Target, the plasmid stabilization protein ParE: MAGNDAPSPATFLLTRNAALDLRRIHARSRREWGDDVADRYLADLYATMADAAVNPEKGRLRQHRSTPFLMVSARQHYVIYDLVPEGIAVLTVQHQVRDIETLIAELTPAFHAEVERLKRKA

Starting binder, a 77-residue minibinder: EKAFVFRFSKEDYEVLKSGKNKSLFAAILKFTSIAAELSEDDEELDEEFQEAQSDLEKQLSENNGTLSEDFKLEIYE

Predicted structure:
């Protein structure tokens, strides 16, 4: 009976779009701060994603066109994600000064298709 | 198209969260960044991808006793 509380391995999925966002963030960070600082910055972003996968309900719930998504702060960026059975799917990573709702509105059709595909495989 | 799957235990999470293994994180970032850009016709990127994959496998091997058998980084299509 107590064994039912044992944690499963956690999972975070990076969509291709989120991986490209991270590449762009890393390239800019290397230009501004050099390799060592940029690598640390991206390691912090990955750590935040792992934390969200373990504690997915800690994200701030937002809504776009009746579709909910979750958002957490990571350094000077937001990690925007949705839930999947074993954790989260990271949809995009955006600087905190961006108009997130406008960006999500523009990307929602692609995110929906990608997330549904990932949910079926996960 | 592609998705990158990080699967890890709570113990692995604590290693990942610490940020102490900078070489492992750099290898993970390099691998995912190059794989996200990869196309069938880019031979130069293919070479970078194979180097990134080799570097990641090396870092995972060197950190085998630090990360559990549940840790995985895979590419799904």
């Amino acid at each position: 009976m107590a064994g039912n509380d044992a944690p499963s391995p956690a999972t975070f999925l990076l969509t291709r779009n989120a991986a490209l966002d991270l590449r762009r963030i890393h390239a800019r960070s290397r230009r501004e701060w050099g390799d060592d600082v940029a690598d640390r910055y991206l390691a912090d972003l990955y750590a935040t994603m792992a934390d969200a996968a373990v504690n997915p309900e800690k994200g701030r719930l937002r809504q776009h066109r009746s579709t909910p998504f979750l958002m957490v702060s990571a350094r000077q960026h937001y990690v925007i994600y949705d839930l999947v059975p074993e954790g989260i799917a990271v949809l995009t990573v955006q600087h905190q000064v961006r108009d997130i709702e406008t960006l999500i509105a523009e990307l929602t059709p692609a995110f929906h298709a990608e997330v549904e595909r990932l949910k079926r495989k996960a | 198209e592609k998705a990158f799957v990080f699967r890890f235990s709570k113990e692995d999470y604590e290693v990942l969260k610490s940020g102490k293994n900078k070489s492992l994180f750099a290898a993970i970032l390099k691998f995912t960044s190059i794989a996200a850009e990869l196309s069938e016709d880019d031979e130069e990127l293919d070479e970078e991808f194979q180097e990134a994959q080799s570097d990641l496998e090396k870092q995972l091997s060197e950190n085998n006793g630090t990360l559990s058998e549940d840790f995985k980084l895979e590419i799904y299509e």

The site combines an exposed strand edge with a helical face. The binder's first strand pairs with ParE from Ala10 to Arg16, laying Phe4, Phe6 and Phe8 against the target. Its second helix runs past ParE's Leu20, Arg23, Leu42 and Tyr46. All structures and outcomes here are model predictions, untested by experiment.

We begin with A36K and E37D. The binder's Ala36 makes a backbone hydrogen bond to ParE's Arg16 and touches Leu20, while Glu37 lies against ParE's Leu20 and Arg23. The prediction: a much worse binder. No reliable pose emerges, but lysine may crowd a close approach, and aspartate may be too short.

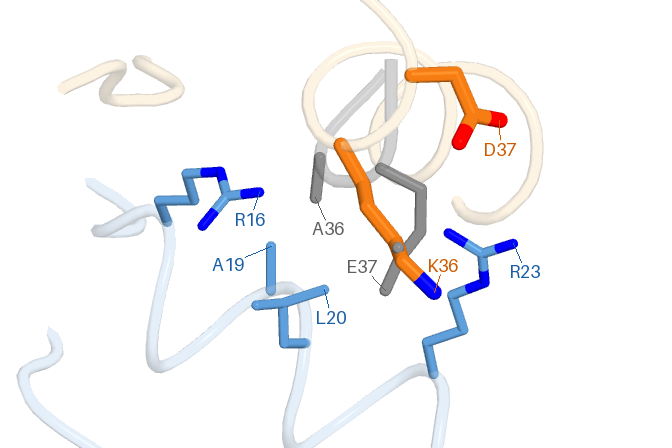
A36K and E37D near ParE's Arg16, Leu20 and Arg23, with old side chains gray, new ones orange and target residues blue. Throughout, dashed lines are the polar contacts of just the one model drawn; the discussion ignores those that don't recur across predictions.

Next come K2S and T66K. Lys2 pairs its backbone with ParE's Arg16, and Thr66 has no lasting target contact. Once both are in the sequence, predicted affinity is higher, making this the best design so far. Ser2 keeps the pairing, Lys66 stays free, and the binder's Leu16 gains ParE's Ala50. Removing a positive charge near target arginines may help, though neither mutation is tested alone.

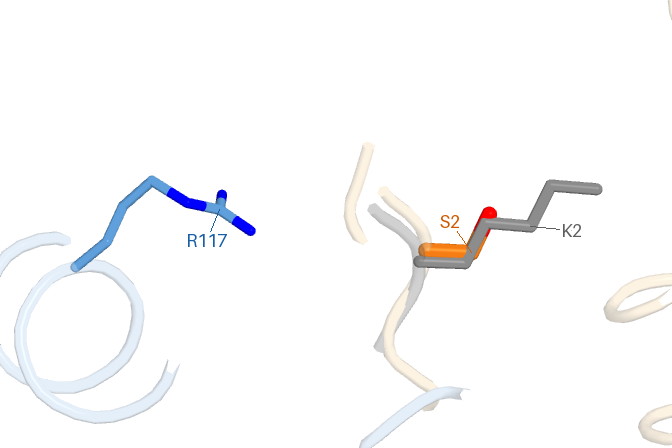
K2S beside ParE's Arg117.

K17S and Y76F change Lys17, which grazes ParE's Ala47, and Tyr76, which rests on ParE's Leu118 and Lys121. With these adopted, the binder is expected to bind far more loosely. The pose is too uncertain to show why.

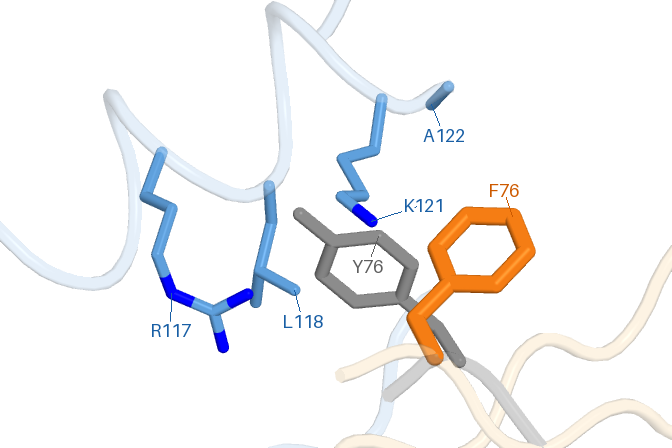
Y76F with ParE's Arg117, Leu118 and Lys121.

F25W and Y76P replace Phe25, which sits on ParE's Ala43 and Tyr46, and Tyr76 again. What they do, basically, is reduce predicted binding. Trp25 keeps both partners, but Pro76 loses its hold, and Ser2 unpairs from the target. Proline lacks an amide hydrogen and may disturb the binder's second strand.

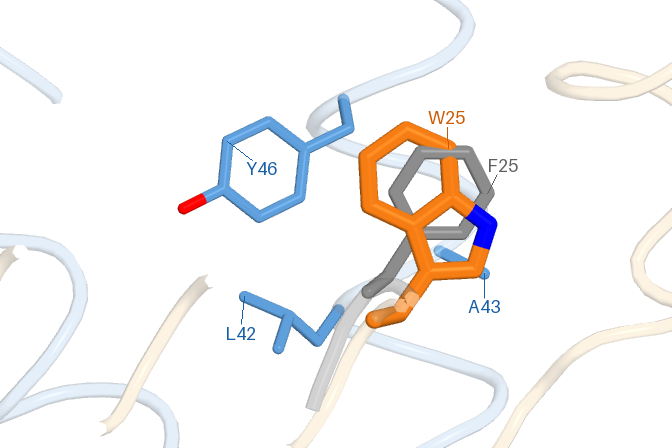
F25W against ParE's Leu42, Ala43 and Tyr46.

K17I and A36S revisit Lys17, beside ParE's Ala47, and Ala36, against ParE's Arg16 and Leu20. In the model, this variant engages the target much less strongly than the best design so far. Ile17 settles on Ala47, but Ser36 only skims its partners, without the backbone hydrogen bond. Perhaps this spot tolerates little beyond a methyl group.

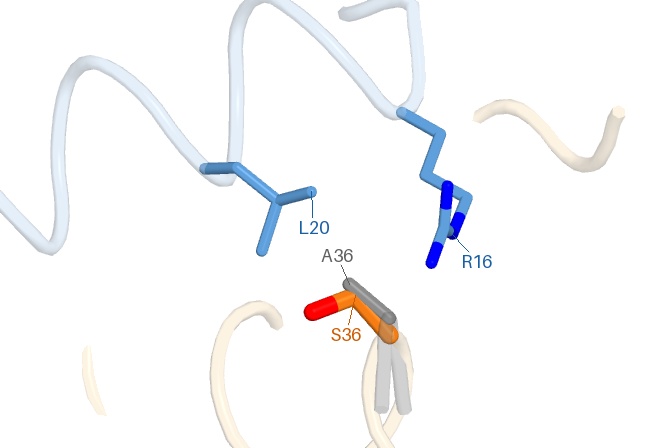
A36S near ParE's Arg16 and Leu20.

K17L comes with I28A, where Ile28 leans on ParE's Tyr46. The computed result: a far worse binder. Leu17 contacts the target's Ala47, whereas Ala28 hardly reaches Tyr46. The new contact probably cannot repay the lost hydrophobic bulk, although losing Lys17 may itself be costly.

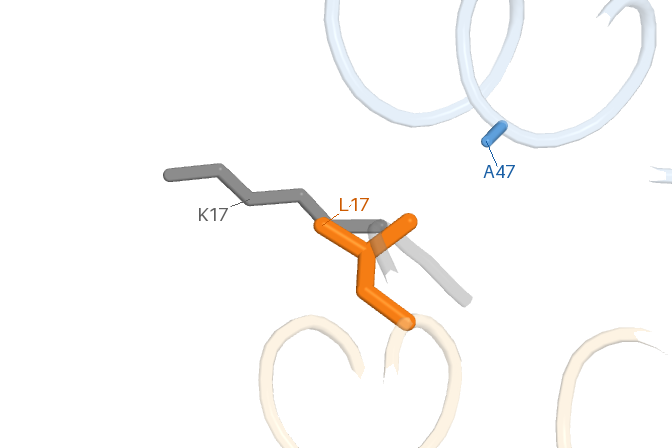
K17L beside ParE's Ala47.

E1L and T32F alter two light contacts, Glu1 with ParE's Arg16, Glu114 and Arg117, and Thr32 with ParE's Tyr46. Once they are in place, modelled affinity is lower. Leu1 brushes only Arg16, and Phe32 brushes the target's Leu14. Ser2 gains hydrogen bonds, but Phe4 leaves Leu14 and Ile28 leaves Tyr46, suggesting that the new ring displaces its neighbours.

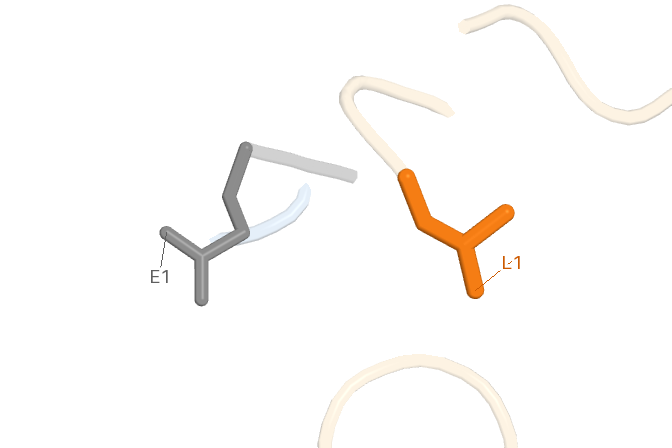
E1L, with the old binder laid onto the new pose and no target residue close enough to draw.

L29V and E37S follow. Leu29 reaches ParE's Leu22, His26 and Leu42, and Glu37 now forms a salt bridge with ParE's Arg23. With this pair, the binder is predicted to hold the target much more loosely. Val29 retains only Leu42, and Ser37 offers Arg23 just a hydrogen bond. Both side chains look too short, and valine also suits helices less well.

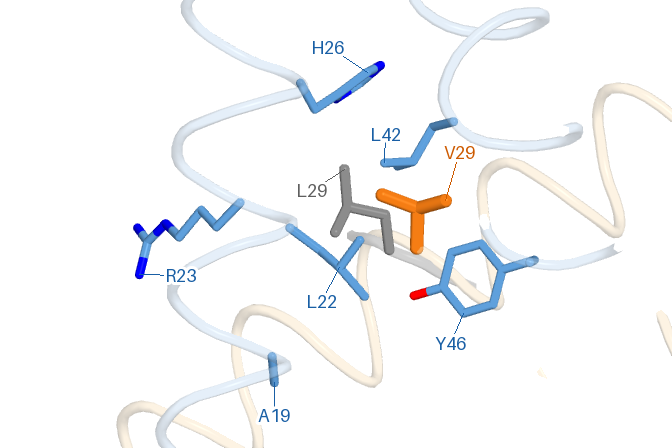
L29V among ParE's Leu22, His26, Leu42 and Tyr46.

T32V and E77D change Thr32, which skims ParE's Tyr46, and Glu77, which skims ParE's Arg117. Their effect is to boost predicted binding, and both are carried forward. Val32 lightly touches the target's Leu14 and Ala19, while Asp77 still grazes Arg117. The binder's Leu16 shifts onto ParE's Tyr46 and Ala47, though Arg7 loses its salt bridge to ParE's Glu86. Valine plausibly suits these nonpolar surroundings by shedding a hydroxyl without adding bulk.

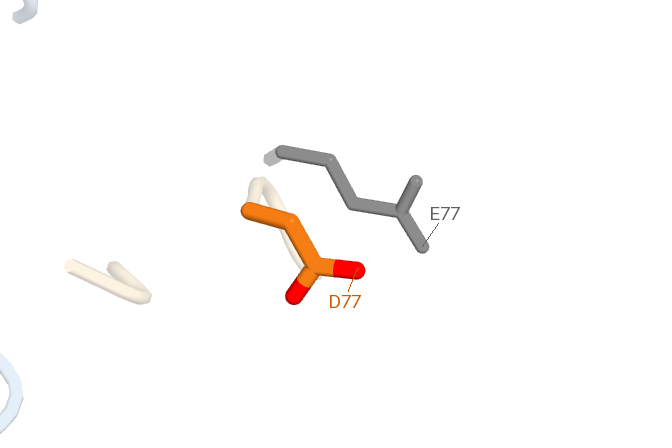
E77D, with no target residue near enough to draw.

E1D and F4L involve Glu1, still loosely beside ParE's Arg16, Glu114 and Arg117, and Phe4, which pairs with ParE's Leu14 and covers Ala19. This variant is computed to engage far less strongly than the best design so far. Asp1 drops Arg117. Leu4 keeps the backbone pairing but trades Ala19 for side-chain contact with Leu14, perhaps underfilling the ring's space.

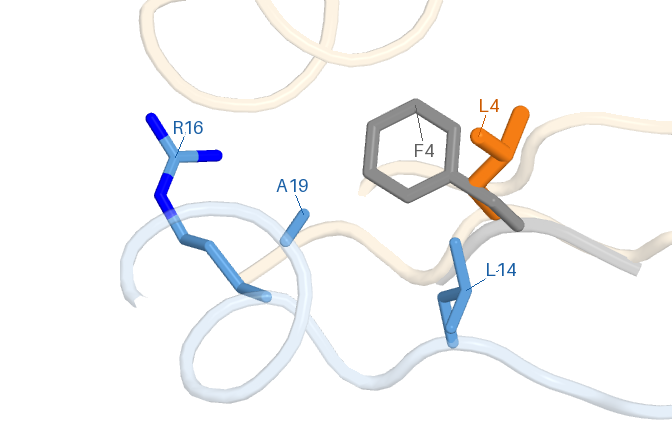
F4L with ParE's Leu14, Arg16 and Ala19.

F4L, at that same contact, is next combined with R7D, where Arg7 hydrogen bonds to ParE's Thr11. The prediction: a much worse binder. There is no trustworthy pose, but an aspartate near the target's Glu86 could add repulsion to the loss of the ring.

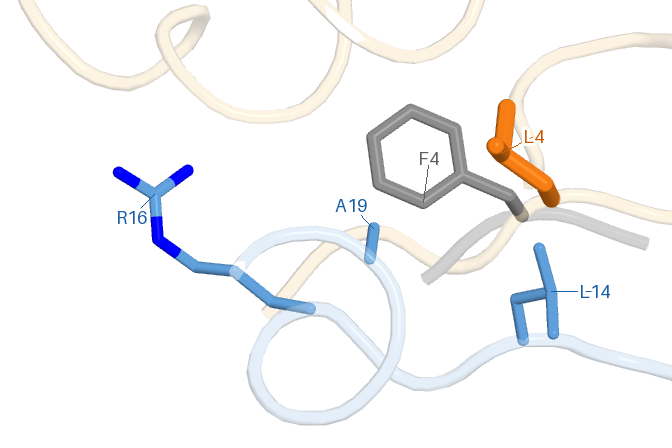
F4L near ParE's Leu14, Arg16 and Ala19.

In I34V with E37W, Ile34 only brushes ParE's Arg23, whereas Glu37 bridges to it and lies on Leu20. Once both are introduced, expected affinity is far lower. Val34 still brushes Arg23. Trp37 turns to ParE's Arg16 and Leu20, and Ser2 unpairs from Arg16, so the bulky ring may disrupt strand pairing as well as forfeit the salt bridge.

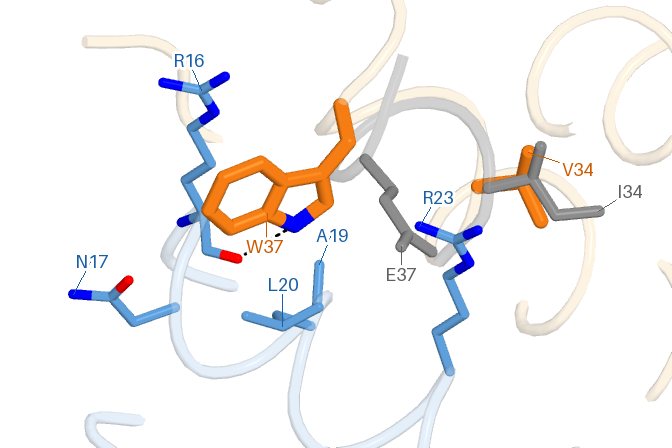
E37W and I34V around ParE's Arg16, Leu20 and Arg23.

I28V and E48K change Ile28, on ParE's Tyr46, and Glu48, a second salt-bridge partner for ParE's Arg23. With them, the modelled binder binds much more loosely. Val28 still contacts Tyr46, but Lys48 makes no stable target contact. Reversing a charge beside arginine is the likelier cause, though smaller bulk at 28 may contribute.

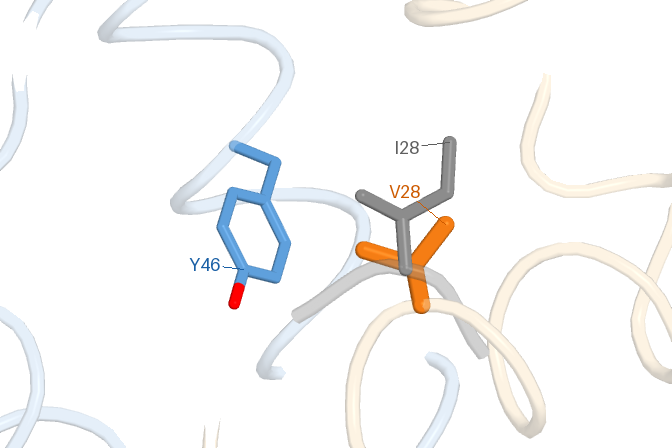
I28V against ParE's Tyr46.

E37Q and D70Y replace Glu37, on ParE's Leu20 and Arg23, and Asp70, on ParE's Pro9. What they do is sharply reduce predicted binding. Gln37 preserves the packing without the salt bridge, and Tyr70 leaves Pro9 to graze the target's Tyr46. Shape alone may be insufficient at 37, but the second mutation clouds that inference.

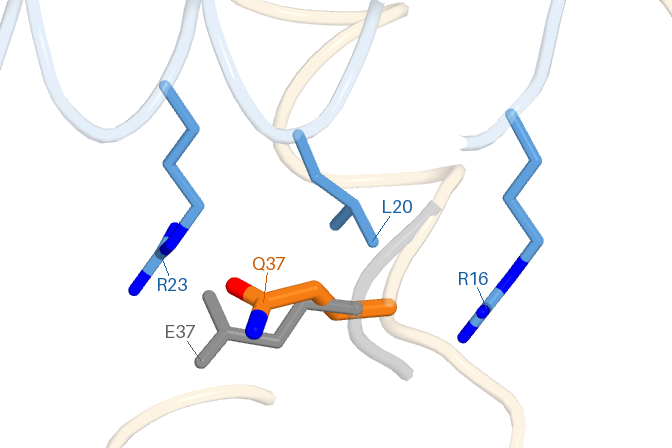
E37Q with ParE's Arg16, Leu20 and Arg23.

E1Q and V5L change Glu1, with its faint contacts to ParE's Arg16, Glu114 and Arg117, and Val5, which rests on ParE's Leu13. This variant is predicted to engage more strongly than the best design so far, and replaces it. Gln1 keeps the same light contacts, while Leu5 spans the target's Thr11 and Leu13, and Arg7 regains ParE's Glu86. Leucine's longer reach probably covers the strand better.

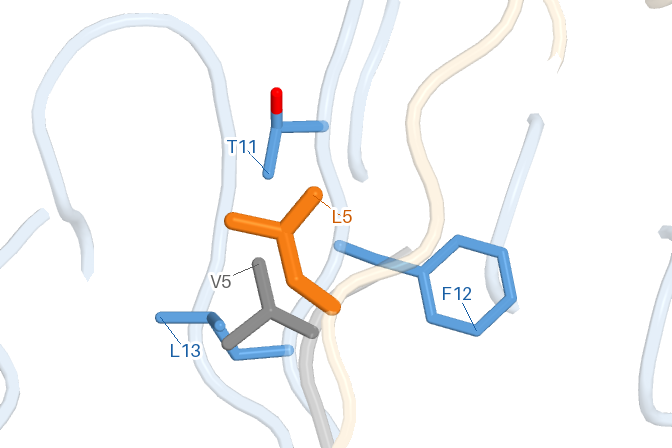
V5L over ParE's Thr11, Phe12 and Leu13.

R7T and F25M alter Arg7, now engaging ParE's Pro9, Thr11 and Glu86, and Phe25, on ParE's Tyr46. The modelled outcome: a far worse binder. Thr7 keeps only Pro9, while Met25 touches the target's Leu42, Ala43 and Tyr46. That broader contact apparently cannot replace arginine's polar bonds, the aromatic ring, or both.

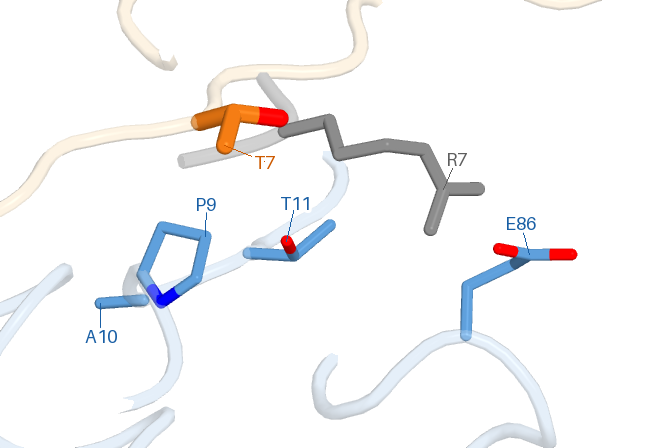
R7T near ParE's Pro9, Thr11 and Glu86.

E37N and Y76V change Glu37, still on ParE's Leu20 and bridged to Arg23, and Tyr76, now on ParE's Leu13. Once they are in the sequence, predicted affinity is much lower. Asn37 only skims its neighbours, and Val76 contacts the target's Lys121 instead. Asparagine lacks both glutamate's reach and its charge, which may explain part of the drop.

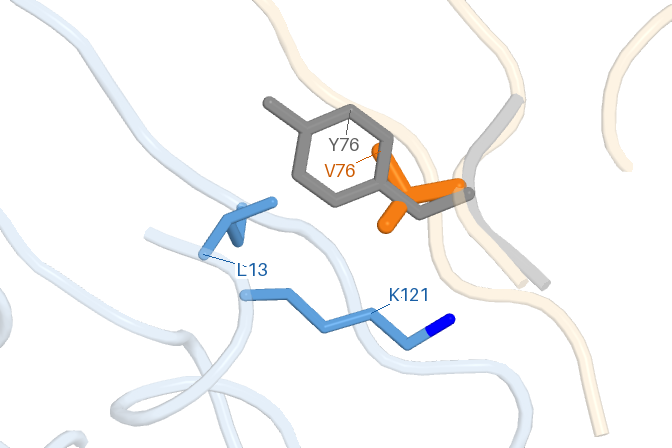
Y76V with ParE's Leu13 and Lys121.

The best design overall carries E1Q, K2S, V5L, T32V, T66K and E77D. It is predicted to bind far better than the start, with a confidently modelled interface.

Its sequence: QSAFLFRFSKEDYEVLKSGKNKSLFAAILKFVSIAAELSEDDEELDEEFQEAQSDLEKQLSENNGKLSEDFKLEIYD

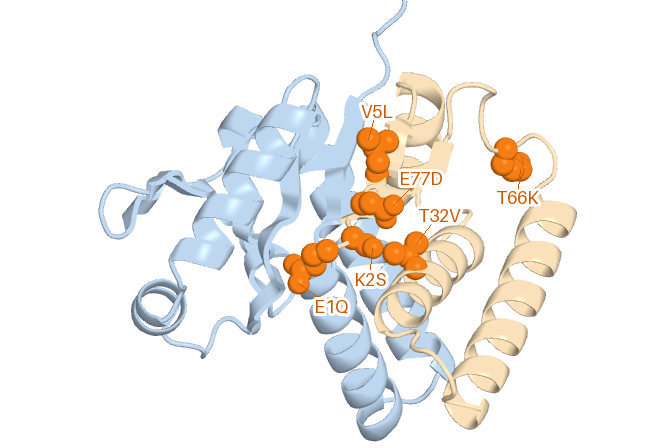
The final complex, ParE pale blue and binder pale orange, with side chains that differ from the start as orange spheres.

Since mutations always come in pairs, preferences at single positions remain inferences. The predictions favor a binder strand paired with ParE through positions 2, 4, 6 and 8, with aromatic rings at the last three, leucine at 5 and arginine at 7. Around the target's Tyr46 they favor substantial hydrophobic side chains, the binder's Leu16, Phe25, Ile28 and Leu29, with compact valine at 32 and alanine at 36. ParE's Arg23 appears to want the binder's Glu37 and Glu48, and every variant replacing either fares far worse in the models. The predictions also favor keeping the binder's Lys17 and Tyr76, for less evident reasons. They argue against shrinking the hydrophobic anchors, putting bulky rings at 32 or 37, and placing like charges beside the target's Arg23 or Glu86.